Fitting an antibody to the helical face of SRP9

The surface this antibody covers is mostly helical. It runs from a pair of acidic side chains, past a mix of polar and hydrophobic residues, to a proline in a loop, with lysines on its flanks. It belongs to the signal recognition particle 9 kDa protein (SRP9) of Culicomorpha.

Target sequence: MVFAKSWEDFEIAAENMYIANPCQCRFTMKYTHQKNQVVLKLTDNVKCVQFKTEVLSDLKRIEKFSGNLMWLMASKE

Starting antibody Fv: VH: QVQLQESGAELVRPGASVKLSCKASGYTSTGANINWVKQRPGQGLEWIGNILPVLDDINYNQKFKDKATLTVDKSSNTAYIQLSSPTSEDSAVYYCTRGTLYFQYWGQGTTLTVSA VL: DIQLTQSPALMSASPGEKVTMTCSASSSVSYMYWYQQKPRSSPKPWIYLTSNLASGVPARFSGSGSGTSYSLTISSMEAEDAATYYCQQVSGSIVTFGGGTKLELK

A model of the two together, with the target as the first chain:
């Protein structure tokens, strides 16, 4: 289990993990209201990469990435 | 502008270990996936393996598991492939590649010749 | 490992002809990738995620397929399209390439 140190590192790891094992990957995003914190997680049941942030400027990048990834995962069917 | 600069052509004797390099420039992340691809003269492409530094993840084609060792130096953004006990069958062009969704950037290739 | 078989190994087309080449996988794959290679040059990304054109690829190219059967199509052959095309997949973190289809200008 790895917490990426930057958004770019998370994005790189998540995209590579998805492409390598599309059918095994699960993506989650959780918001903790008390902490104003978003945690993203991608796992293929062997590896896990996470990113957490409390910084509002990250949210736009996160929304774009999450939408694109979820679209890829849904359209694979 | 991303560029991958590979080391120069090598001529080696059988058994003399060789290490080829691939330096990335114009690229802001040192954690990106690096793949190595072999192409013998007049033949197709053969994947050797990859290293994904952000996850400390290394994968090898089983054919090359005892032949190739992949490493990366994050400080110089340089990837390496070391070939052990080279034979004439290792004579080929070796490409490094980078990218997230596909092999987006390719080096110019390093020609390795292992003398008979 | 998943084997990719490209057909035909060698083909010719006249300018303006429609070209279709295939890539068959030994078991189901999620996506197919295609690369163009000309003599003495590195391969270039051509099609990714089965049907998306890489940057700079002419609109006359298209990719399609699913499961074990994939294809690359050129709607109208041009002289510059003469090259070798390789398909590629990744599954279980292991990458394989097809043997290539050499496309010549007739």
């Amino acid at each position: 289990m790895v917490f990426a140190k930057s958004w770019e590192d998370f994005e790189i790891a998540a995209e590579n993990m998805y492409i390598a094992n599309p059918c095994q990957c699960r993506f989650t995003m959780k918001y903790t209201h008390q902490k104003n914190q978003v945690v993203l997680k991608l796992t293929d049941n062997v590896k896990c990469v996470q990113f957490k942030t409390e910084v509002l400027s990250d949210l736009k990048r996160i929304e774009k990435f999450s939408g694109n990834l979820m679209w890829l995962m849904a359209s694979k069917e | 502008q991303v560029q991958l600069q590979e080391s120069g052509a090598e001529l080696v004797r059988p058994g003399a270990s060789v290490k080829l390099s691939c330096k990335a420039s114009g690229y802001t992340s040192t954690g990106a996936n690096i793949n190595w691809v072999k192409q013998r003269p007049g033949q197709g492409l053969e994947w050797i393996g990859n290293i994904l530094p952000v996850l400390d993840d290394i994968n090898y084609n089983q054919k090359f598991k005892d032949k190739a060792t992949l490493t990366v130096d994050k400080s110089s953004n340089t990837a390496y492939i070391q070939l052990s006990s080279p034979t004439s069958e290792d004579s080929a062009v070796y490409y490094c590649t980078r990218g997230t969704l596909y092999f987006q950037y390719w080096g110019q290739g390093t020609t390795l010749t292992v003398s008979a | 490992d998943i084997q990719l078989t490209q057909s035909p190994a060698l083909m010719s087309a006249s300018p303006g002809e429609k070209v279709t080449m295939t890539c068959s996988a030994s078991s189901s794959v999620s996506y197919m990738y295609w690369y163009q290679q000309k003599p003495r040059s590195s391969p270039k990304p051509w099609i990714y995620l089965t049907s998306n054109l890489a940057s700079g690829v002419p609109a006359r190219f298209s990719g399609s397929g699913s499961g074990t059967s994939y294809s690359l199509t050129i709607s109208s052959m041009e002289a510059e399209d003469a090259a070798t095309y390789y398909c590629q997949q990744v599954s279980g973190s292991i990458v394989t390439f097809g043997g290539g289809t050499k496309l010549e200008l007739k």

All structures and binding outcomes here are computed predictions, not measurements. Antibody residues carry HC or LC for heavy or light chain, and residues without a prefix are the target's. Numbering is sequential along each chain. Each trial mutates the parent sequence, meaning the best design so far, and is compared with it.

What happens with LC Ser30→Lys and LC Tyr31→His, neighbours in CDR-L1?

Prediction: The pair ranks lower. In the parent sequence, LC Ser30 rests against Pro22, while LC Tyr31 hydrogen-bonds to Tyr18 and lies against Tyr18, Pro22 and Lys76. Histidine may cover this patch less well, but the variant has no reliable pose and neither mutation can be singled out.

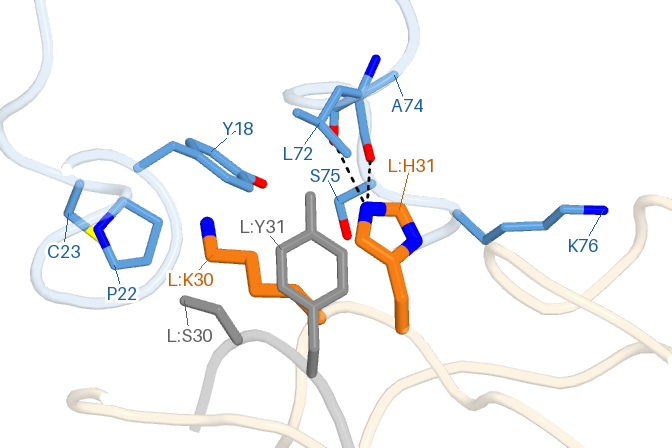
LC Ser30→Lys and LC Tyr31→His, with old side chains in gray, new ones in orange and target residues, including Tyr18, Pro22 and Lys76, in blue. In every panel, a dashed line is a polar contact in that particular model; a bond that most other predictions lack is treated as absent in the text.

How does HC Asn33→Asp fare in CDR-H1?

Prediction: It is expected to impair binding. HC Asn33 touches and hydrogen-bonds to Asn16. Aspartate keeps the shape but adds a charge that may be costly to bury here, although its placement is uncertain.

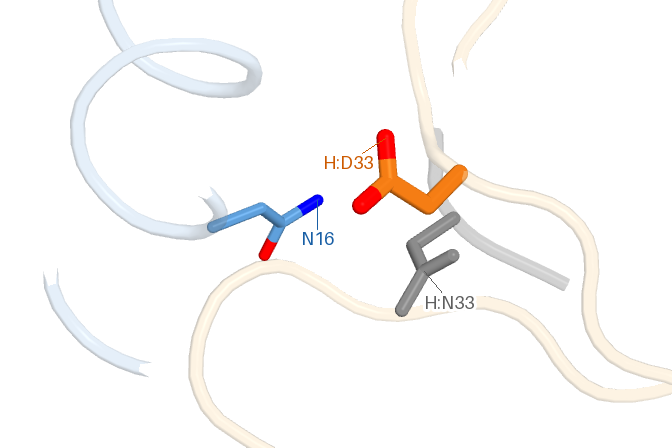
HC Asn33→Asp beside target Asn16.

What does HC Leu101→Arg do in CDR-H3?

Prediction: The modelled interface deteriorates sharply. The leucine sits against Glu15 and Ile19, and the variant cannot be placed with confidence. Despite the nearby acid, a long, charged side chain seems a poor substitute for compact hydrophobic packing.

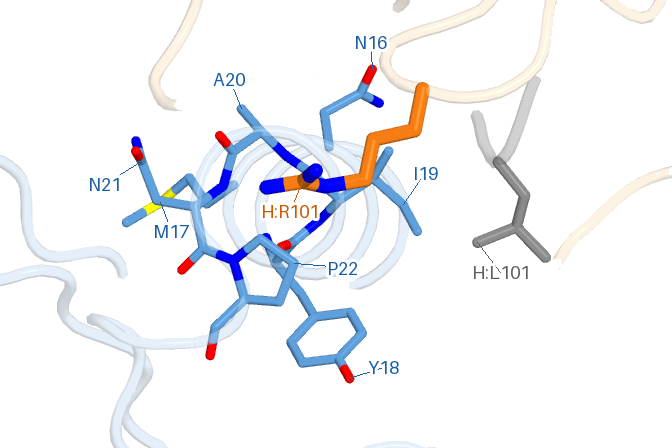
HC Leu101→Arg laid onto the parent pose, near target Asn16, Tyr18 and Ile19.

What about HC Ser29→Asp in CDR-H1 with LC Tyr33→Phe in CDR-L1?

Prediction: The ranking is essentially unchanged, and the parent sequence stays. HC position 29 trades contact with Glu8 for Ile12, and either ring at LC position 33 only grazes Ile19. LC Tyr31 also loses touch with Lys76.

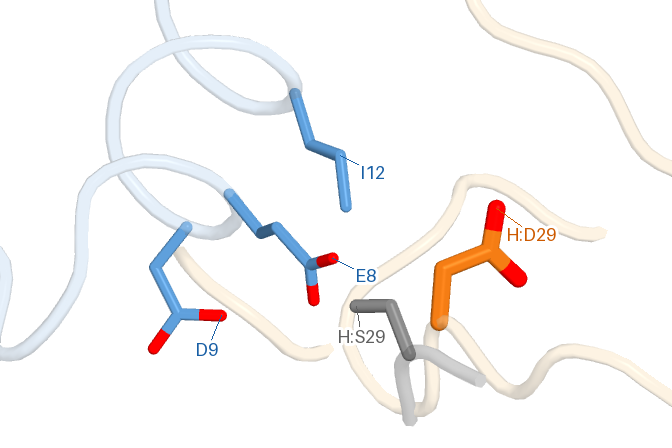
HC Ser29→Asp with target Glu8, Asp9 and Ile12.

How does CDR-H2 respond to HC Asp57→Tyr?

Prediction: This variant ranks far lower. The aspartate forms a salt bridge with Lys47, which a neutral ring cannot do. No dependable pose emerges, but the lost charge pair is a likely cause.

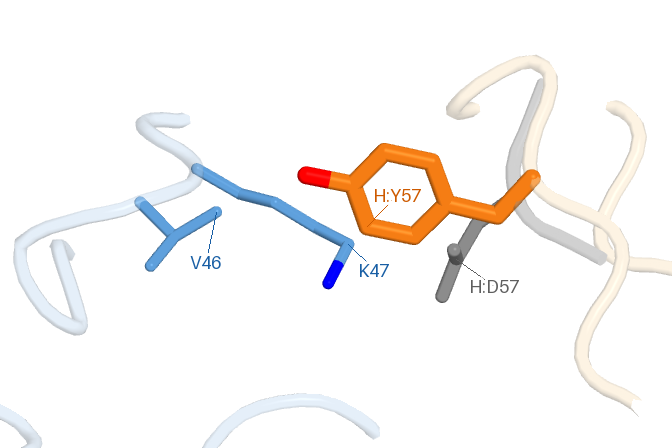
HC Asp57→Tyr laid onto the parent pose, beside target Val46 and Lys47.

What follows from HC Ala32→Gln in CDR-H1 and HC Gly99→Ser in CDR-H3?

Prediction: The modelled interface improves greatly, and both mutations enter the parent sequence. Where glycine hardly reaches Asn16, HC Ser99 hydrogen-bonds to it, including through backbone. HC Gln32 only brushes Ile12, as alanine does. Elsewhere, HC Ser29 gains a hydrogen bond to Asp9, while HC Thr100 and LC Ser93 lose theirs to Glu15 and Ala20, and HC Leu52 leaves Asn16. The serine offers a plausible explanation, but the credit belongs to the pair.

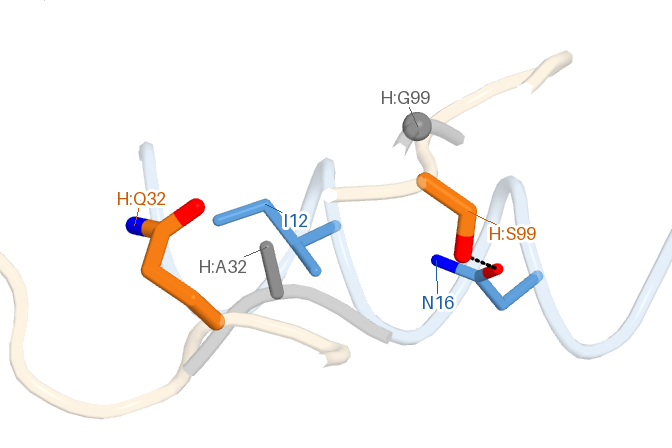
HC Ala32→Gln and HC Gly99→Ser with target Ile12 and Asn16.

And HC Gly31→Leu in CDR-H1 with HC Pro53→Thr in CDR-H2?

Prediction: The design ranks higher and becomes the parent sequence. The glycine skims Asp9 and Ile12, but neither the proline nor the new residues hold a steady contact. Around them, HC Gln32 settles against Asp9 and Ile12, and HC Leu52 against Ala13. HC Ser29 loses its bond to Asp9, and HC Val54 and HC Asp57 lose some packing. Replacing glycine and proline alters backbone freedom, so the benefit may come from loop shape.

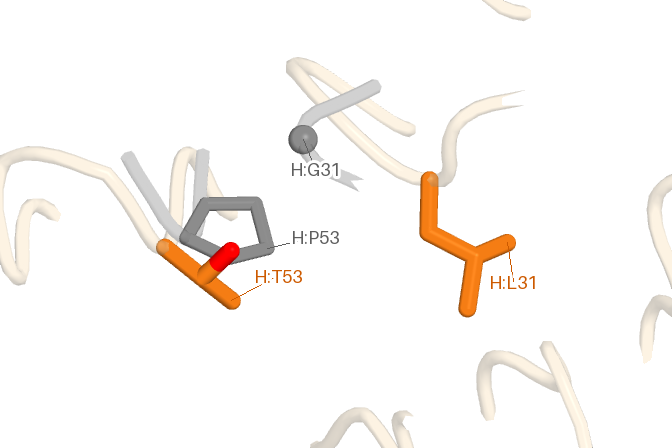
HC Gly31→Leu and HC Pro53→Thr, with the old binder laid onto the new pose and no target residue near enough to draw.

What comes of HC Arg98→Tyr in CDR-H3 with LC Ser93→Met in CDR-L3?

Prediction: Together they are expected to impair binding. Methionine lies against Met17 and Ala20, where serine makes only glancing contact, and HC Ser99 regains bonds to Asn16 that have lapsed in the parent sequence. However, tyrosine scarcely reaches Ile12 and gives up the arginine's salt bridge to Glu8, while HC Leu52 and HC Val54 lose packing. Those losses may outweigh the gains.

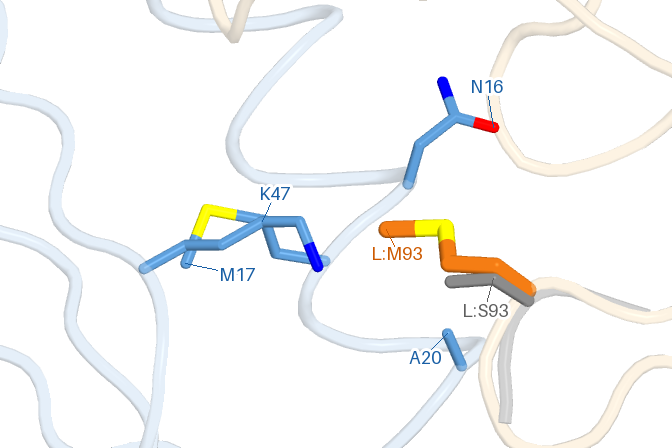
LC Ser93→Met with target Asn16, Met17, Ala20 and Lys47.

How does CDR-H3 take HC Ser99→Gly with HC Leu101→Arg?

Prediction: The result ranks far lower. In the current parent sequence, the serine only brushes Ile12 and the leucine rests on Glu15. The variant gives no trustworthy pose. Arginine is damaging alone in the earlier trial, so this says little about the serine.

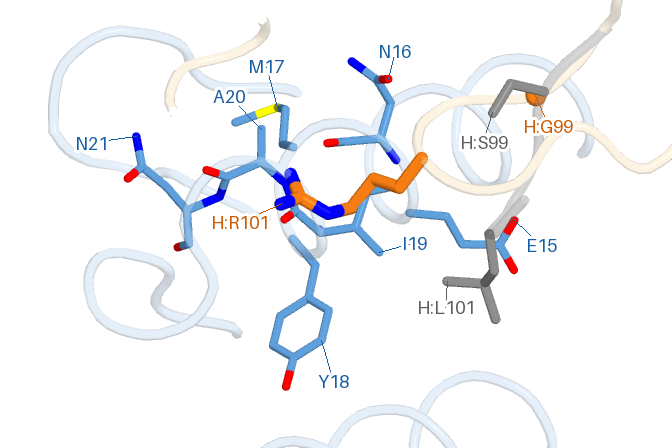
HC Ser99→Gly and HC Leu101→Arg laid onto the parent pose, near target Glu15, Asn16 and Ile19.

What does LC Ser30→Asp do in CDR-L1?

Prediction: The modelled interface holds about level, and the mutation is not kept. Both residues touch Pro22 and make a backbone hydrogen bond with Lys76, contacts that apparently do not need serine's hydroxyl.

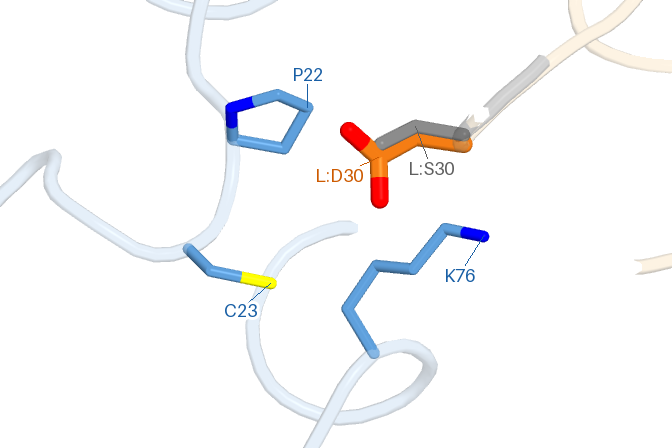
LC Ser30→Asp with target Pro22, Cys23 and Lys76.

What if HC Gln32→Asn is paired with LC Tyr31→Leu?

Prediction: The modelled interface deteriorates badly. The shorter HC Asn32 keeps Ile12 but loses Asp9. LC Leu31 merely grazes Pro22, giving up the tyrosine's broad packing and its hydrogen bond to Tyr18. HC Asn33 also loses its bond to Asn16, and LC Ser30 its packing against Pro22. Reduced reach at either mutated site could be responsible.

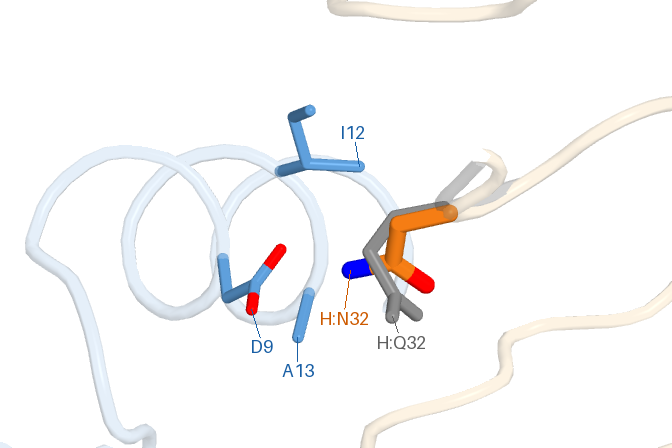
HC Gln32→Asn with target Asp9, Ile12 and Ala13.

How do HC Leu52→Phe in CDR-H2 and LC Ser91→Thr in CDR-L3 fare?

Prediction: They are expected to impair binding severely. Phenylalanine keeps the leucine's contacts with Ala13 and Asn16 and adds Ile12, while LC position 91 stays at the fringe of Ala20. HC Ser29 gains a hydrogen bond to Asp9, and HC Val54 leaves Ala4. These contacts do not explain so large a drop.

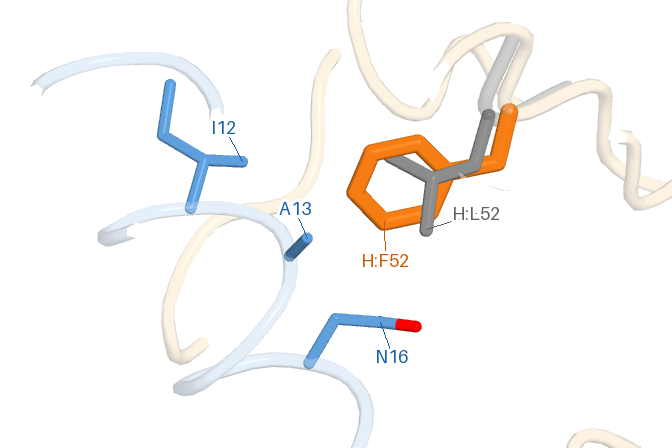
HC Leu52→Phe with target Ile12, Ala13 and Asn16.

What about HC Leu55→Ile in CDR-H2 with LC Ser30→Lys?

Prediction: This combination ranks lower. Isoleucine, branched closer to the backbone, keeps Met17 but exchanges Ala13 for Lys47 and Val49, and HC Asp57 gains packing against Lys47. LC Lys30 keeps Pro22 but loses the backbone bond with Lys76. Repulsion between these lysines would fit aspartate being tolerated here, though the mutation is not tested alone.

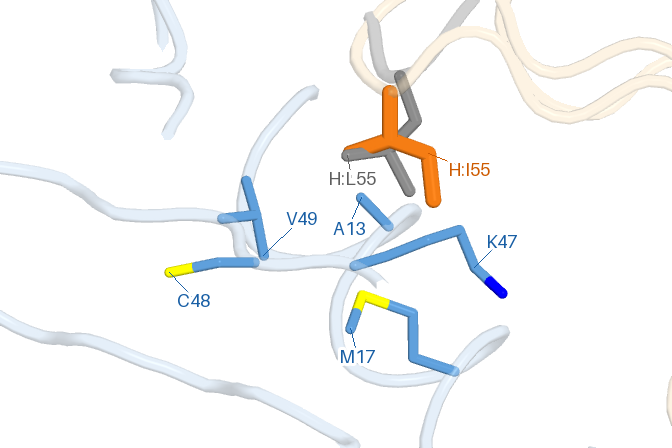
HC Leu55→Ile with target Ala13, Met17, Lys47 and Val49.

What happens when CDR-H2 carries HC Leu55→Met and HC Asp57→Tyr?

Prediction: The modelled interface deteriorates steeply. Methionine keeps Met17 and swaps Ala13 for Val2 and Lys47. Tyrosine leans on Lys47 without pairing with its charge. HC Gln32 trades packing for a hydrogen bond at Asp9, and the salt bridge from HC Arg98 to Glu8 disappears. The new contacts seem unable to replace the charge pairs.

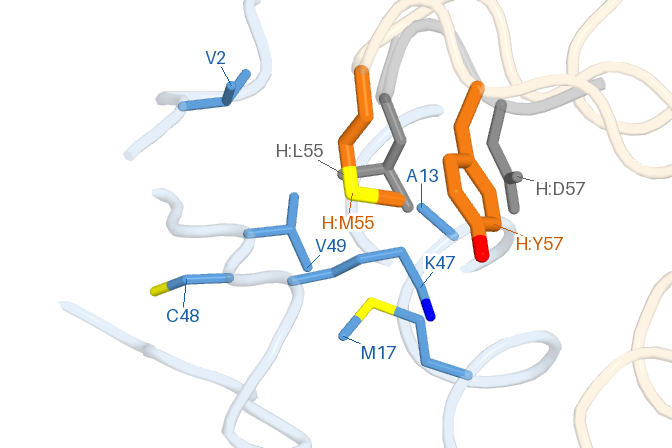
HC Leu55→Met and HC Asp57→Tyr with target Val2, Ala13, Met17 and Lys47.

Where do HC Asp57→Gln and HC Leu101→Gln leave the design?

Prediction: It ranks far lower. HC Gln57 touches Lys47 but forms no salt bridge, while HC Gln101 keeps Glu15 and adds Ile19. Glu8 gains contact with HC Thr28 but loses its bridge to HC Arg98, and CDR-H2 packing against Ala4 and Ala13 falls away. The missing acid is again a suspect, though a polar replacement for leucine may contribute.

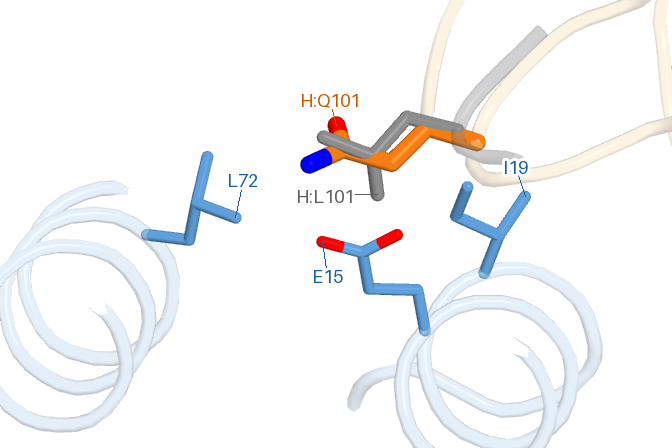
HC Leu101→Gln with target Glu15, Ile19 and Leu72.

What does HC Asn33→Gly do in CDR-H1?

Prediction: It is expected to improve binding, and it is kept. Glycine gives up the asparagine's hydrogen bond and only skims Ile12 and Asn16, but HC Ser99 gains a backbone bond to Asn16. HC Thr28 meets Glu8 and HC Leu55 meets Lys47, while packing against Ala13 and the HC Arg98 salt bridge are lost. Removing the side chain may let CDR-H3 settle around Asn16, whereas aspartate retains the bulk and adds charge.

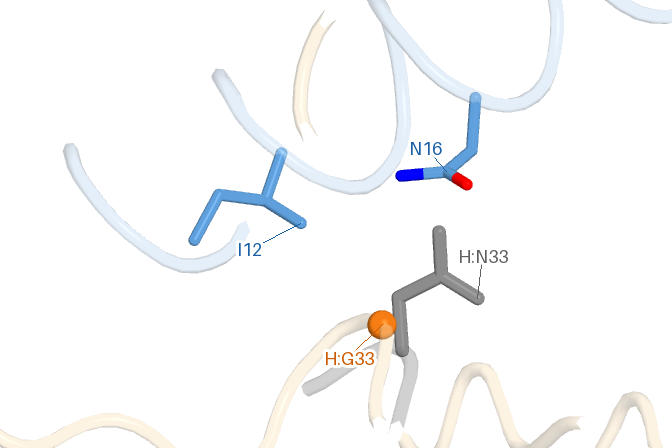
HC Asn33→Gly with target Ile12 and Asn16.

The best design overall is: VH: QVQLQESGAELVRPGASVKLSCKASGYTSTLQGINWVKQRPGQGLEWIGNILTVLDDINYNQKFKDKATLTVDKSSNTAYIQLSSPTSEDSAVYYCTRSTLYFQYWGQGTTLTVSA VL: DIQLTQSPALMSASPGEKVTMTCSASSSVSYMYWYQQKPRSSPKPWIYLTSNLASGVPARFSGSGSGTSYSLTISSMEAEDAATYYCQQVSGSIVTFGGGTKLELK

It carries HC Gly31→Leu, HC Ala32→Gln, HC Asn33→Gly, HC Pro53→Thr and HC Gly99→Ser. It ranks far higher than the start, and its interface is modelled with confidence.

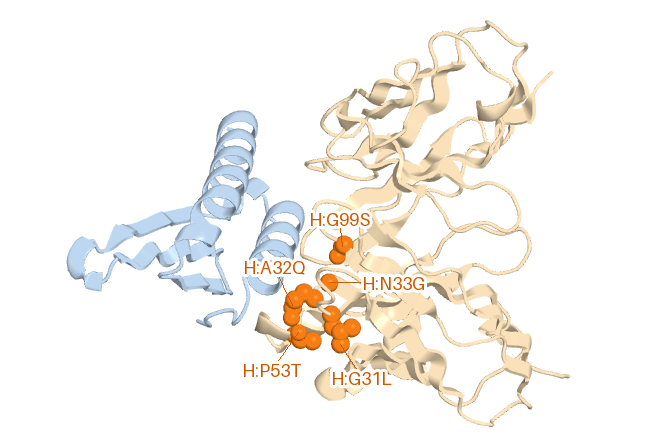
The final complex, with the target in pale blue, the binder in pale orange and side chains that differ from the start as orange spheres.

Around Asn16, the predictions favor small residues: a hydrogen-bonding serine at HC position 99 and glycine at HC position 33. HC Gln32 spans Asp9 and Ile12, perhaps helped indirectly by HC Leu31 and HC Thr53, though only the glycine's benefit is isolated. They also favor an acid at HC position 57 facing Lys47, and leucines at HC positions 52, 55 and 101 against Asn16, Met17 and Glu15. LC Tyr31 supplies a hydrogen-bonding ring for the patch of Tyr18, Pro22 and Lys76, while LC Val90 and the LC Gly92 backbone hold the Ile19 and Ala20 stretch.

The clearest things to avoid are arginine at HC position 101, aspartate at HC position 33 and loss of the acid at HC position 57. LC position 30 accepts serine or aspartate, but lysine there appears only in lower-ranked pairs. Extra contact alone is a poor guide on this surface, where the predictions can favor taking a side chain away.